The target is the Asp23/Gls24 family envelope stress response protein from Eubacteriales.

Target sequence: MENNNIGKINISDDVIATIASKATCEVEHVCSLSAGIGSNITDLLGVKNFNKPIKIESSEEGCIIDIYVDIEYGSKIDKVGYDIQSSVKTAVEEMTDIHVIQVNVYVKGVKEAPKANK

Starting minibinder sequence: SVLRVTVDLGDYELRITRVDDEPARAVLEPKDGFPPPTEVAPNTLEVTARDPDGRRRRLRFVRLSENEFELLRLN

All structures and mutation effects described here are computed predictions, not measurements.

## Variant 1: V5W

Binder V5, in the first strand, rests against target V105. In this model, V5W appears to leave the binder far worse at binding. No reliable bound arrangement emerges, perhaps because tryptophan is too bulky for a space that suits valine. The starting sequence remains the working design.

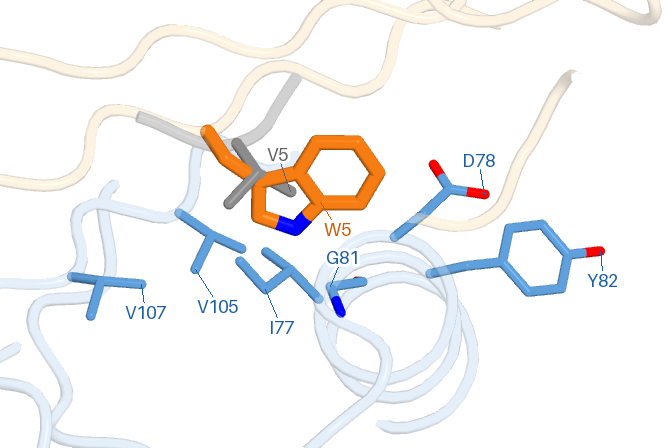
V5W, with the old side chain gray, the new one orange and target residues, including I77, V105 and V107, blue. Dashes in these pictures mark polar contacts in a single prediction; the text goes by what most predictions agree on, which may be fewer bonds.

## Variant 2: L72E

Binder L72, in the seventh strand, grazes target Y73 and G74. The L72E variant's affinity is estimated to be higher than the working design's. Glutamate only brushes target Y73, so contacts do not explain the gain, though a polar group may suit this peripheral position. L72E is carried forward.

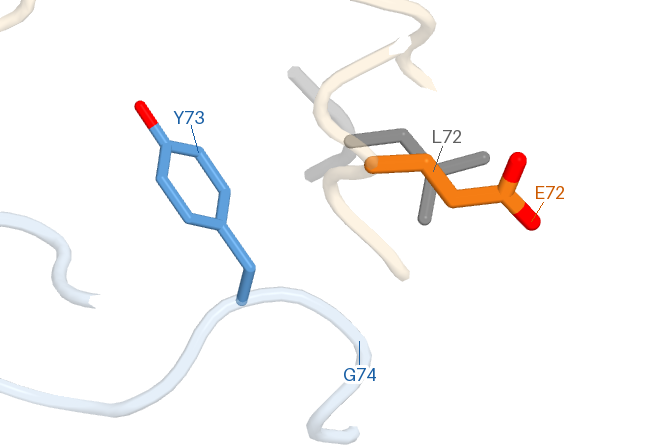
L72E beside target Y73 and G74.

## Variant 3: D8N, L14Y, R18Q

Binder D8 hydrogen-bonds backbone to backbone with target V107 and forms a salt bridge with target K108. In the binder's second strand, L14 grazes target I77 and R18 has no lasting contact. Together, the mutations are predicted to weaken binding greatly, and they are discarded. Binder Y14 and I16 now lean on target I77 and D78 respectively, but neutral N8 loses both the backbone bond and the bridge. That loss is a plausible cause, although it is not isolated.

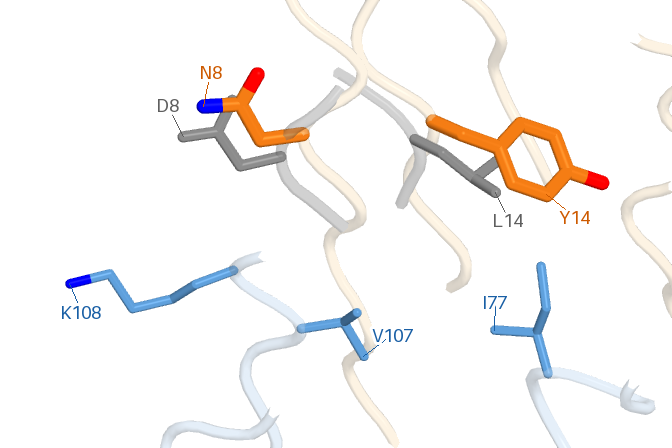
D8N and L14Y with target I77, V107 and K108.

## Variant 4: R73L

Binder R73, in the seventh strand, lies against target Y73 and E112, forming a salt bridge with the latter. R73L appears to improve binding in the model and joins the working design. Leucine touches both residues without the bridge. A compact hydrophobic group beside the tyrosine ring may be worth more than a charge pair that must compete with water.

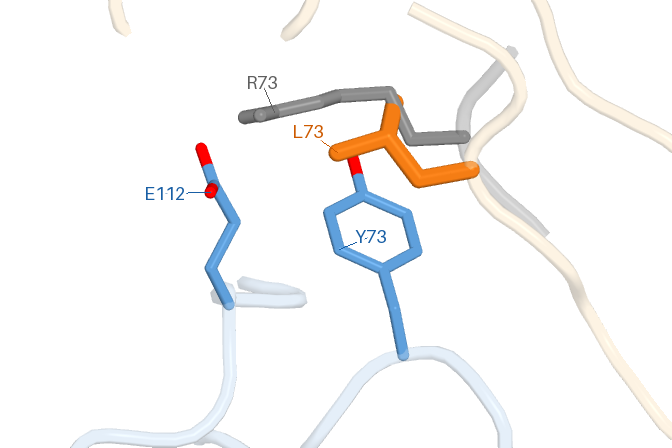
R73L beside target Y73 and E112.

## Variant 5: D8L

Binder D8 pairs with the backbone of target V107 and the charge of K108. Estimated affinity with D8L is lower than the working design's, so aspartate stays. Leucine keeps the backbone bond and rests against target K108, but nonpolar contact seems not to replace the salt bridge.

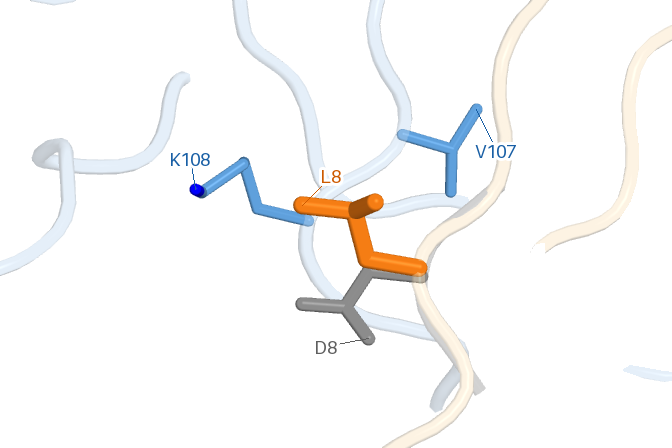
D8L beside target V107 and K108.

## Variant 6: L3I

Binder L3, in the first strand, sits against the target helix at D78, G81 and Y82. L3I is predicted to weaken binding sharply and is dropped. Isoleucine meets target Y82 and Q85 instead, while binder V2, V5 and T6 lose contacts with target Q102, V105 and Y106 respectively. Branching nearer the backbone probably unsettles the strand, and a new salt bridge from binder E68 to target K76 does not compensate.

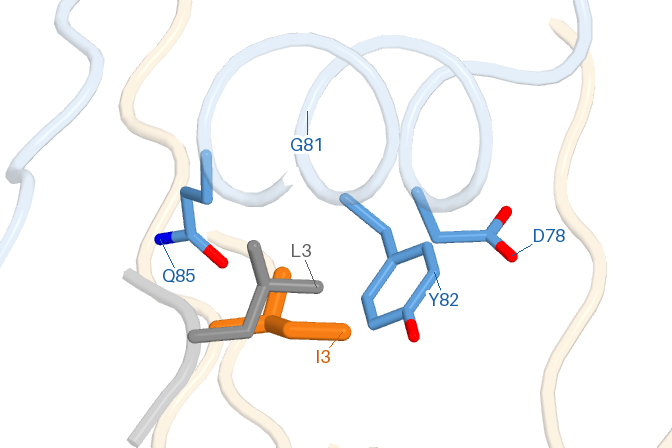
L3I with target D78, G81, Y82 and Q85.

## Variant 7: L3F

L3F places an aromatic ring where the same leucine meets target D78, G81 and Y82. The modelled binder appears much worse at binding, and leucine stays. Phenylalanine keeps these contacts and adds target Q85, but binder V2 loses its hydrogen bonds and V5 leaves target V105. As with isoleucine, a different shape seems to disturb the neighbouring residues.

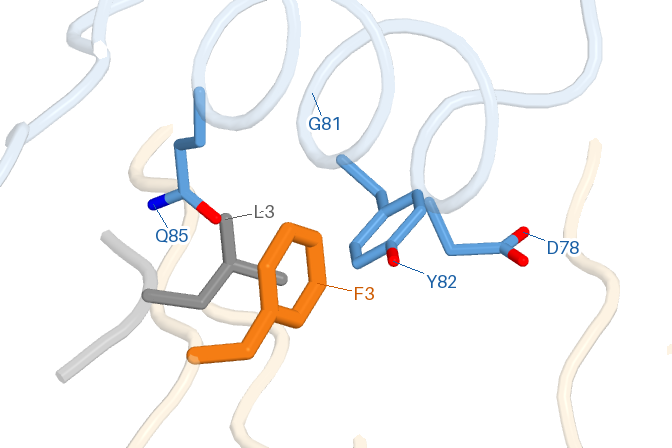
L3F with target D78, G81, Y82 and Q85.

## Variant 8: V5Q

V5Q puts a polar side chain where the binder's valine touches target V105. Affinity is estimated to fall far below the working design's, and valine is retained. Glutamine reaches target I77 and G81, hydrogen-bonding to the I77 backbone, while binder V2 and L3 lose contacts with target Q102 and D78 respectively. Taken with V5W, this suggests a site for something small and nonpolar.

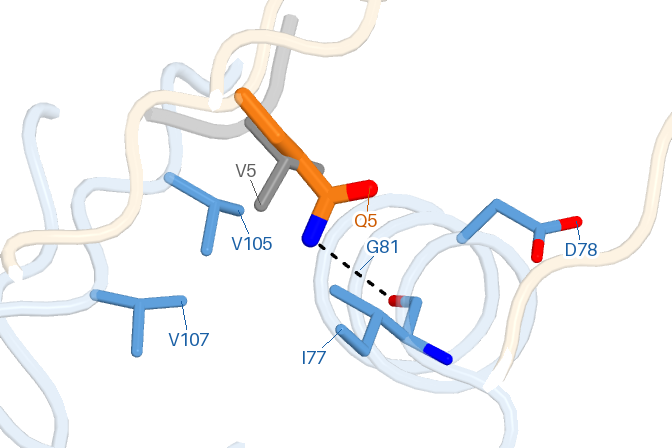
V5Q with target I77, G81 and V105.

## Variant 9: V2Q, L3S, R4F

The backbone of binder V2 bonds to target Q85 and Q102, L3 meets the target helix, and R4 pairs with the backbone of target V105. The predicted effect of changing all three is much weaker binding, so none is kept. Binder Q2 loses steady contact, S3 only grazes target Q85, and F4 trades backbone pairing for contact with target N104 and Y106. The strand probably loses its anchoring, though no single mutation can be blamed.

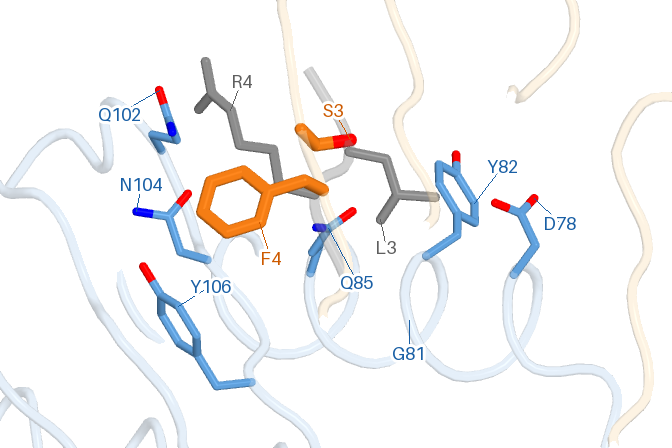
R4F and L3S with target Q85, N104 and Y106.

## Variant 10: D8V

D8V replaces the binder aspartate that engages target V107 and K108. In the model, it appears to make binding far worse, and it is discarded. Valine keeps only the backbone bond. It offers target K108 neither aspartate's charge nor leucine's packing, which may explain why it fares worse than both.

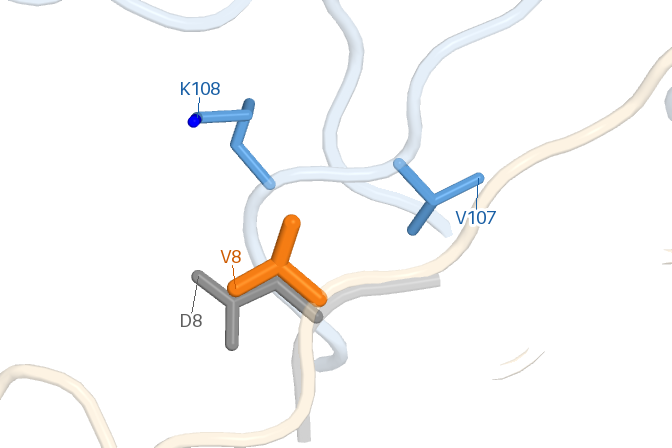
D8V beside target V107 and K108.

## Variant 11: L73M

Binder L73 rests on target Y73 and E112. The L73M variant's estimated affinity is far below that of the working design, which stands. Methionine touches the same residues, so contacts do not explain the drop. Its more flexible chain may be costlier to hold in place.

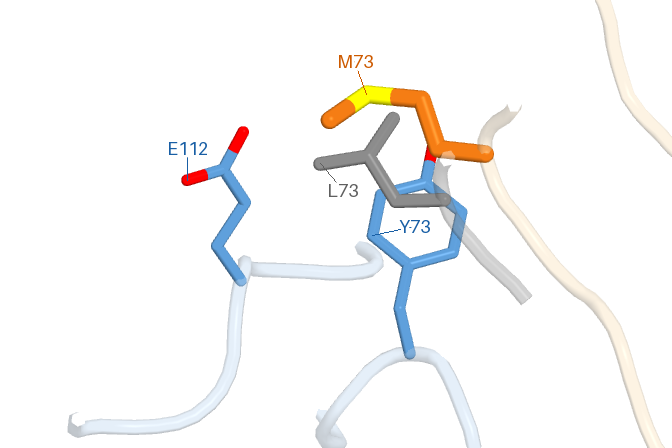
L73M beside target Y73 and E112.

## Variant 12: R4L, T6D, P37R

Binder R4 pairs with the backbone of target V105, while T6 pairs with target V105 and V107 and touches Y106. P37, in a binder loop, has no stable contact. These mutations are computed to weaken binding greatly and are dropped. Binder L4 now bonds to target V105 and V107, and D6 to V107 and K108, adding a salt bridge to the lysine. Binder V2, L3 and V5 each lose a contact. The strand seems to slide, but which mutation causes the loss is unresolved.

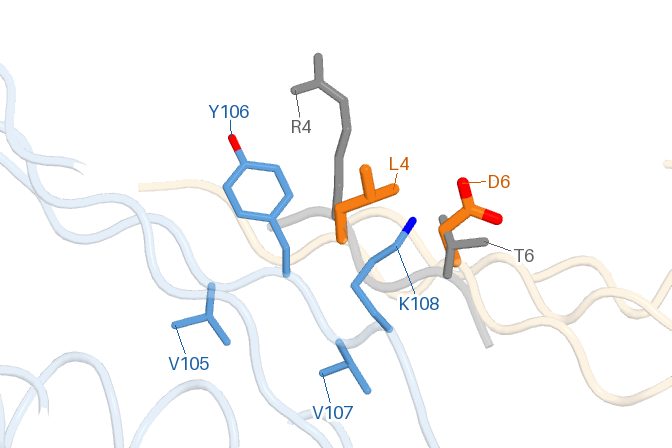
T6D and R4L with target V105 to K108, the old binder laid onto the new pose.

## Variant 13: P52W

Binder P52, in a loop, lightly touches target K108. P52W appears to leave the modelled binder much worse at binding, so proline stays. Tryptophan makes no lasting target contact, and the interface offers little explanation. Proline's rigid ring may help shape the loop.

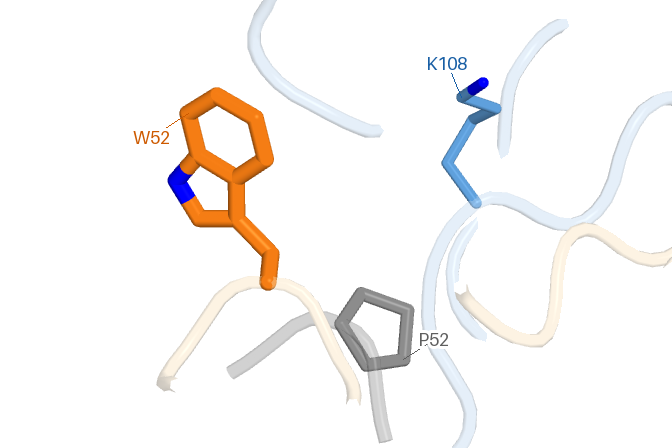
P52W with target K108.

## Variant 14: L64R, E70Q, L73Y

In the binder's sixth and seventh strands, L64 grazes target K76, E70 rests on target G74, and L73 meets target Y73 and E112. With all three mutated, estimated affinity is far below that of the working design, which is retained. The binder cannot be placed reliably. Arginine might repel target K76, or tyrosine might fit poorly in leucine's place, but these effects cannot be separated.

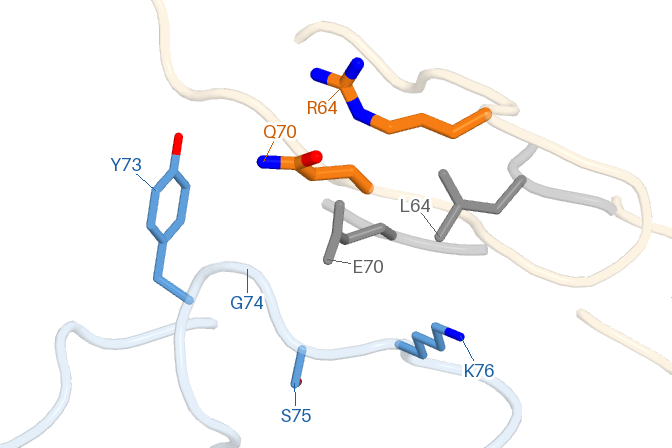
E70Q and L64R with target Y73, G74, S75 and K76.

## Variant 15: R4K, E29R, E70K

Binder R4 pairs with the backbone of target V105, E29 in the third strand has no steady contact, and E70 lies against target G74. Together, the mutations are predicted to strengthen binding greatly, and all three enter the working design.

Binder K4 bonds to the backbones of target V105 and V107 and touches Y106. Binder V2 exchanges target Q102 for N104 and V105, while L3 leaves target Y82 and V5 leaves target V105. Binder R29 makes no lasting contact, and K70 only skims target G74, S75 and I77. The shifted strand pairing may help, but a similar shift accompanies the loss in variant 12, so it is an incomplete explanation.

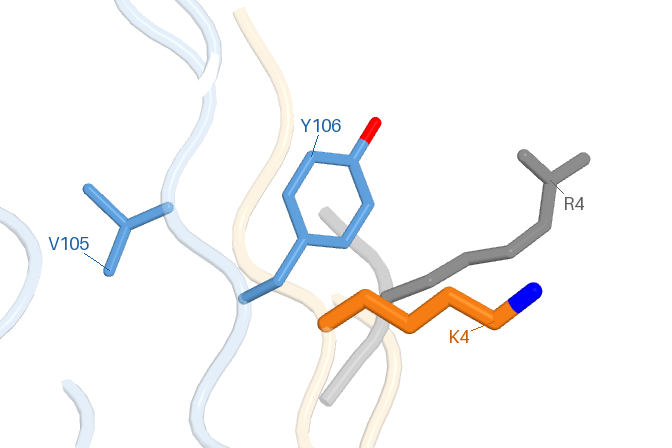
R4K with target V105 and Y106, the old binder laid onto the new pose.

## Variant 16: L71Y

Binder L71, in the seventh strand, nestles against target Y73 and V110 and pairs with the backbone of G74. In this model, L71Y appears to make binding far worse, and leucine is kept. No dependable complex emerges, suggesting that the site cannot accommodate a rigid ring with a polar tip.

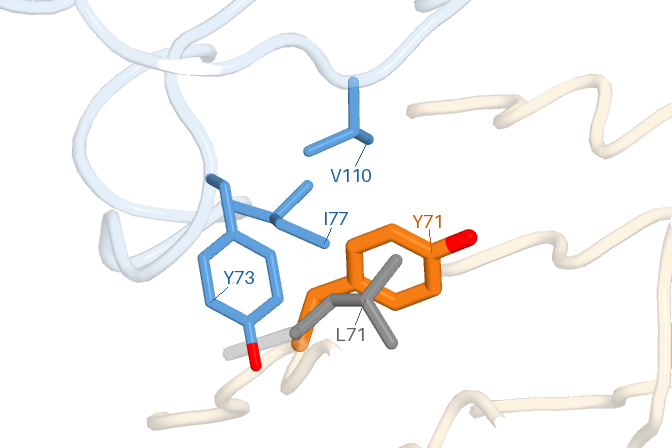
L71Y with target Y73, I77 and V110.

## Variant 17: L73R

L73R restores the original arginine where the binder's leucine touches target Y73 and E112. Affinity is estimated to be far lower than the working design's, so leucine stays. The salt bridge to target E112 returns, but the binder's first strand slips toward its earlier pairing, with V2 losing target N104 and V105. Position 73 may therefore influence how the whole binder sits.

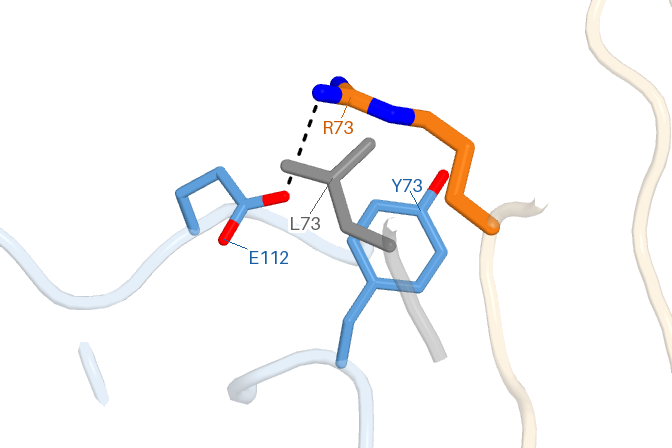
L73R beside target Y73 and E112.

## Variant 18: K4R

Binder K4 pairs with target V105 and V107 and leans on Y106. K4R is predicted to leave binding about as it is, and lysine is retained. Arginine makes the same contacts. This reversal suggests that the gain in variant 15 comes from E29R, E70K or both.

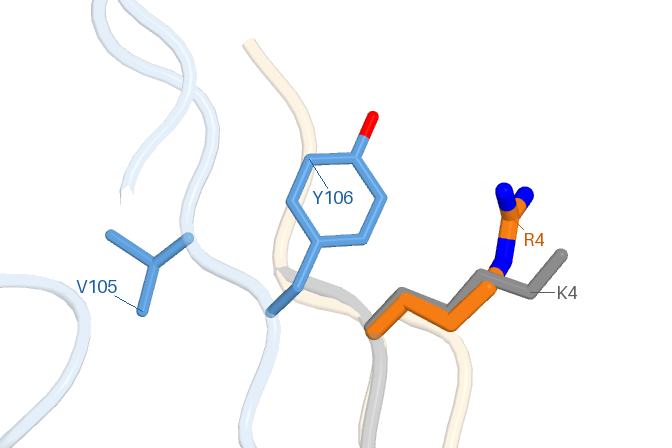
K4R beside target V105 and Y106.

## Variant 19: K4M, F69W, E72K

Binder K4 engages target V105 to V107, F69 pairs with the backbone of target I77, and E72 brushes target Y73 and G74. In the model, these mutations appear to leave binding neither better nor worse, and they are not adopted. Binder M4 and W69 preserve their predecessors' contacts, K72 grazes target G74, and L3 loses contact with target I77. Positions 4 and 69 may be tolerant because they bond through the backbone, although opposing effects could cancel.

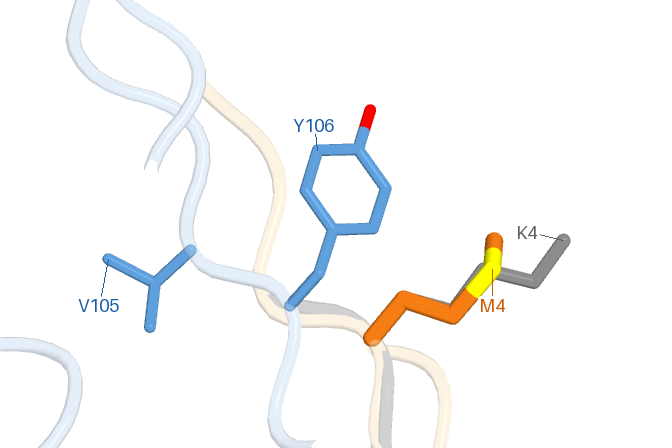
K4M beside target V105 and Y106.

## What the target wants

The best design is variant 15, which carries R4K, E29R, E70K, L72E and R73L and is predicted to bind far better than the start.

Final sequence: SVLKVTVDLGDYELRITRVDDEPARAVLRPKDGFPPPTEVAPNTLEVTARDPDGRRRRLRFVRLSENEFKLELLN

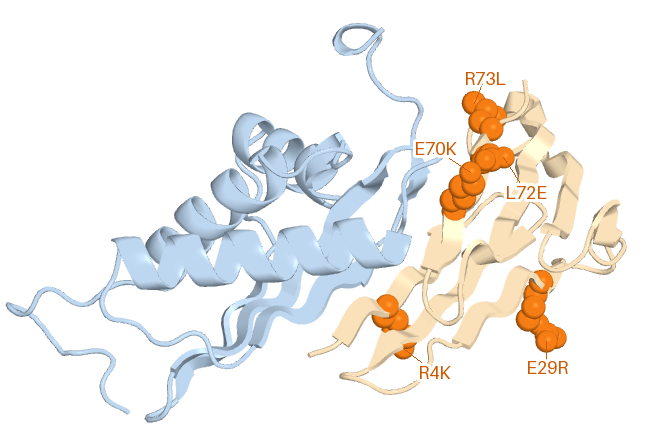
The final complex, with the target pale blue, the binder pale orange and side chains that differ from the start as orange spheres.

The predictions favor a binder held by two stretches of backbone pairing. Binder residues 2, 4 and 6 bond to the target strand at V105 and V107, while residues 69 and 71 bond to target I77 and G74. Nonpolar side chains fill in around them: binder L3 and I16 meet target I77, V5 and V7 meet target V107, and L59, L71 and L73 gather at target Y73. Binder R18 and R57 add salt bridges to target D78 and E112 respectively.

Among the binder side chains tried, the predictions favor leucine at 3, 71 and 73, valine at 5 and proline at 52. Aspartate is preferred at 8 in the earlier pairing, although it is not among the final contacts. Position 4 accepts either lysine or arginine, glutamate outperforms leucine at 72, and positive residues at 29 and 70 are favored as a pair.

The changes to avoid are added bulk, polarity or altered branching at the closely fitted nonpolar positions. A new hydrogen bond or salt bridge there does not make up for the predicted loss of fit.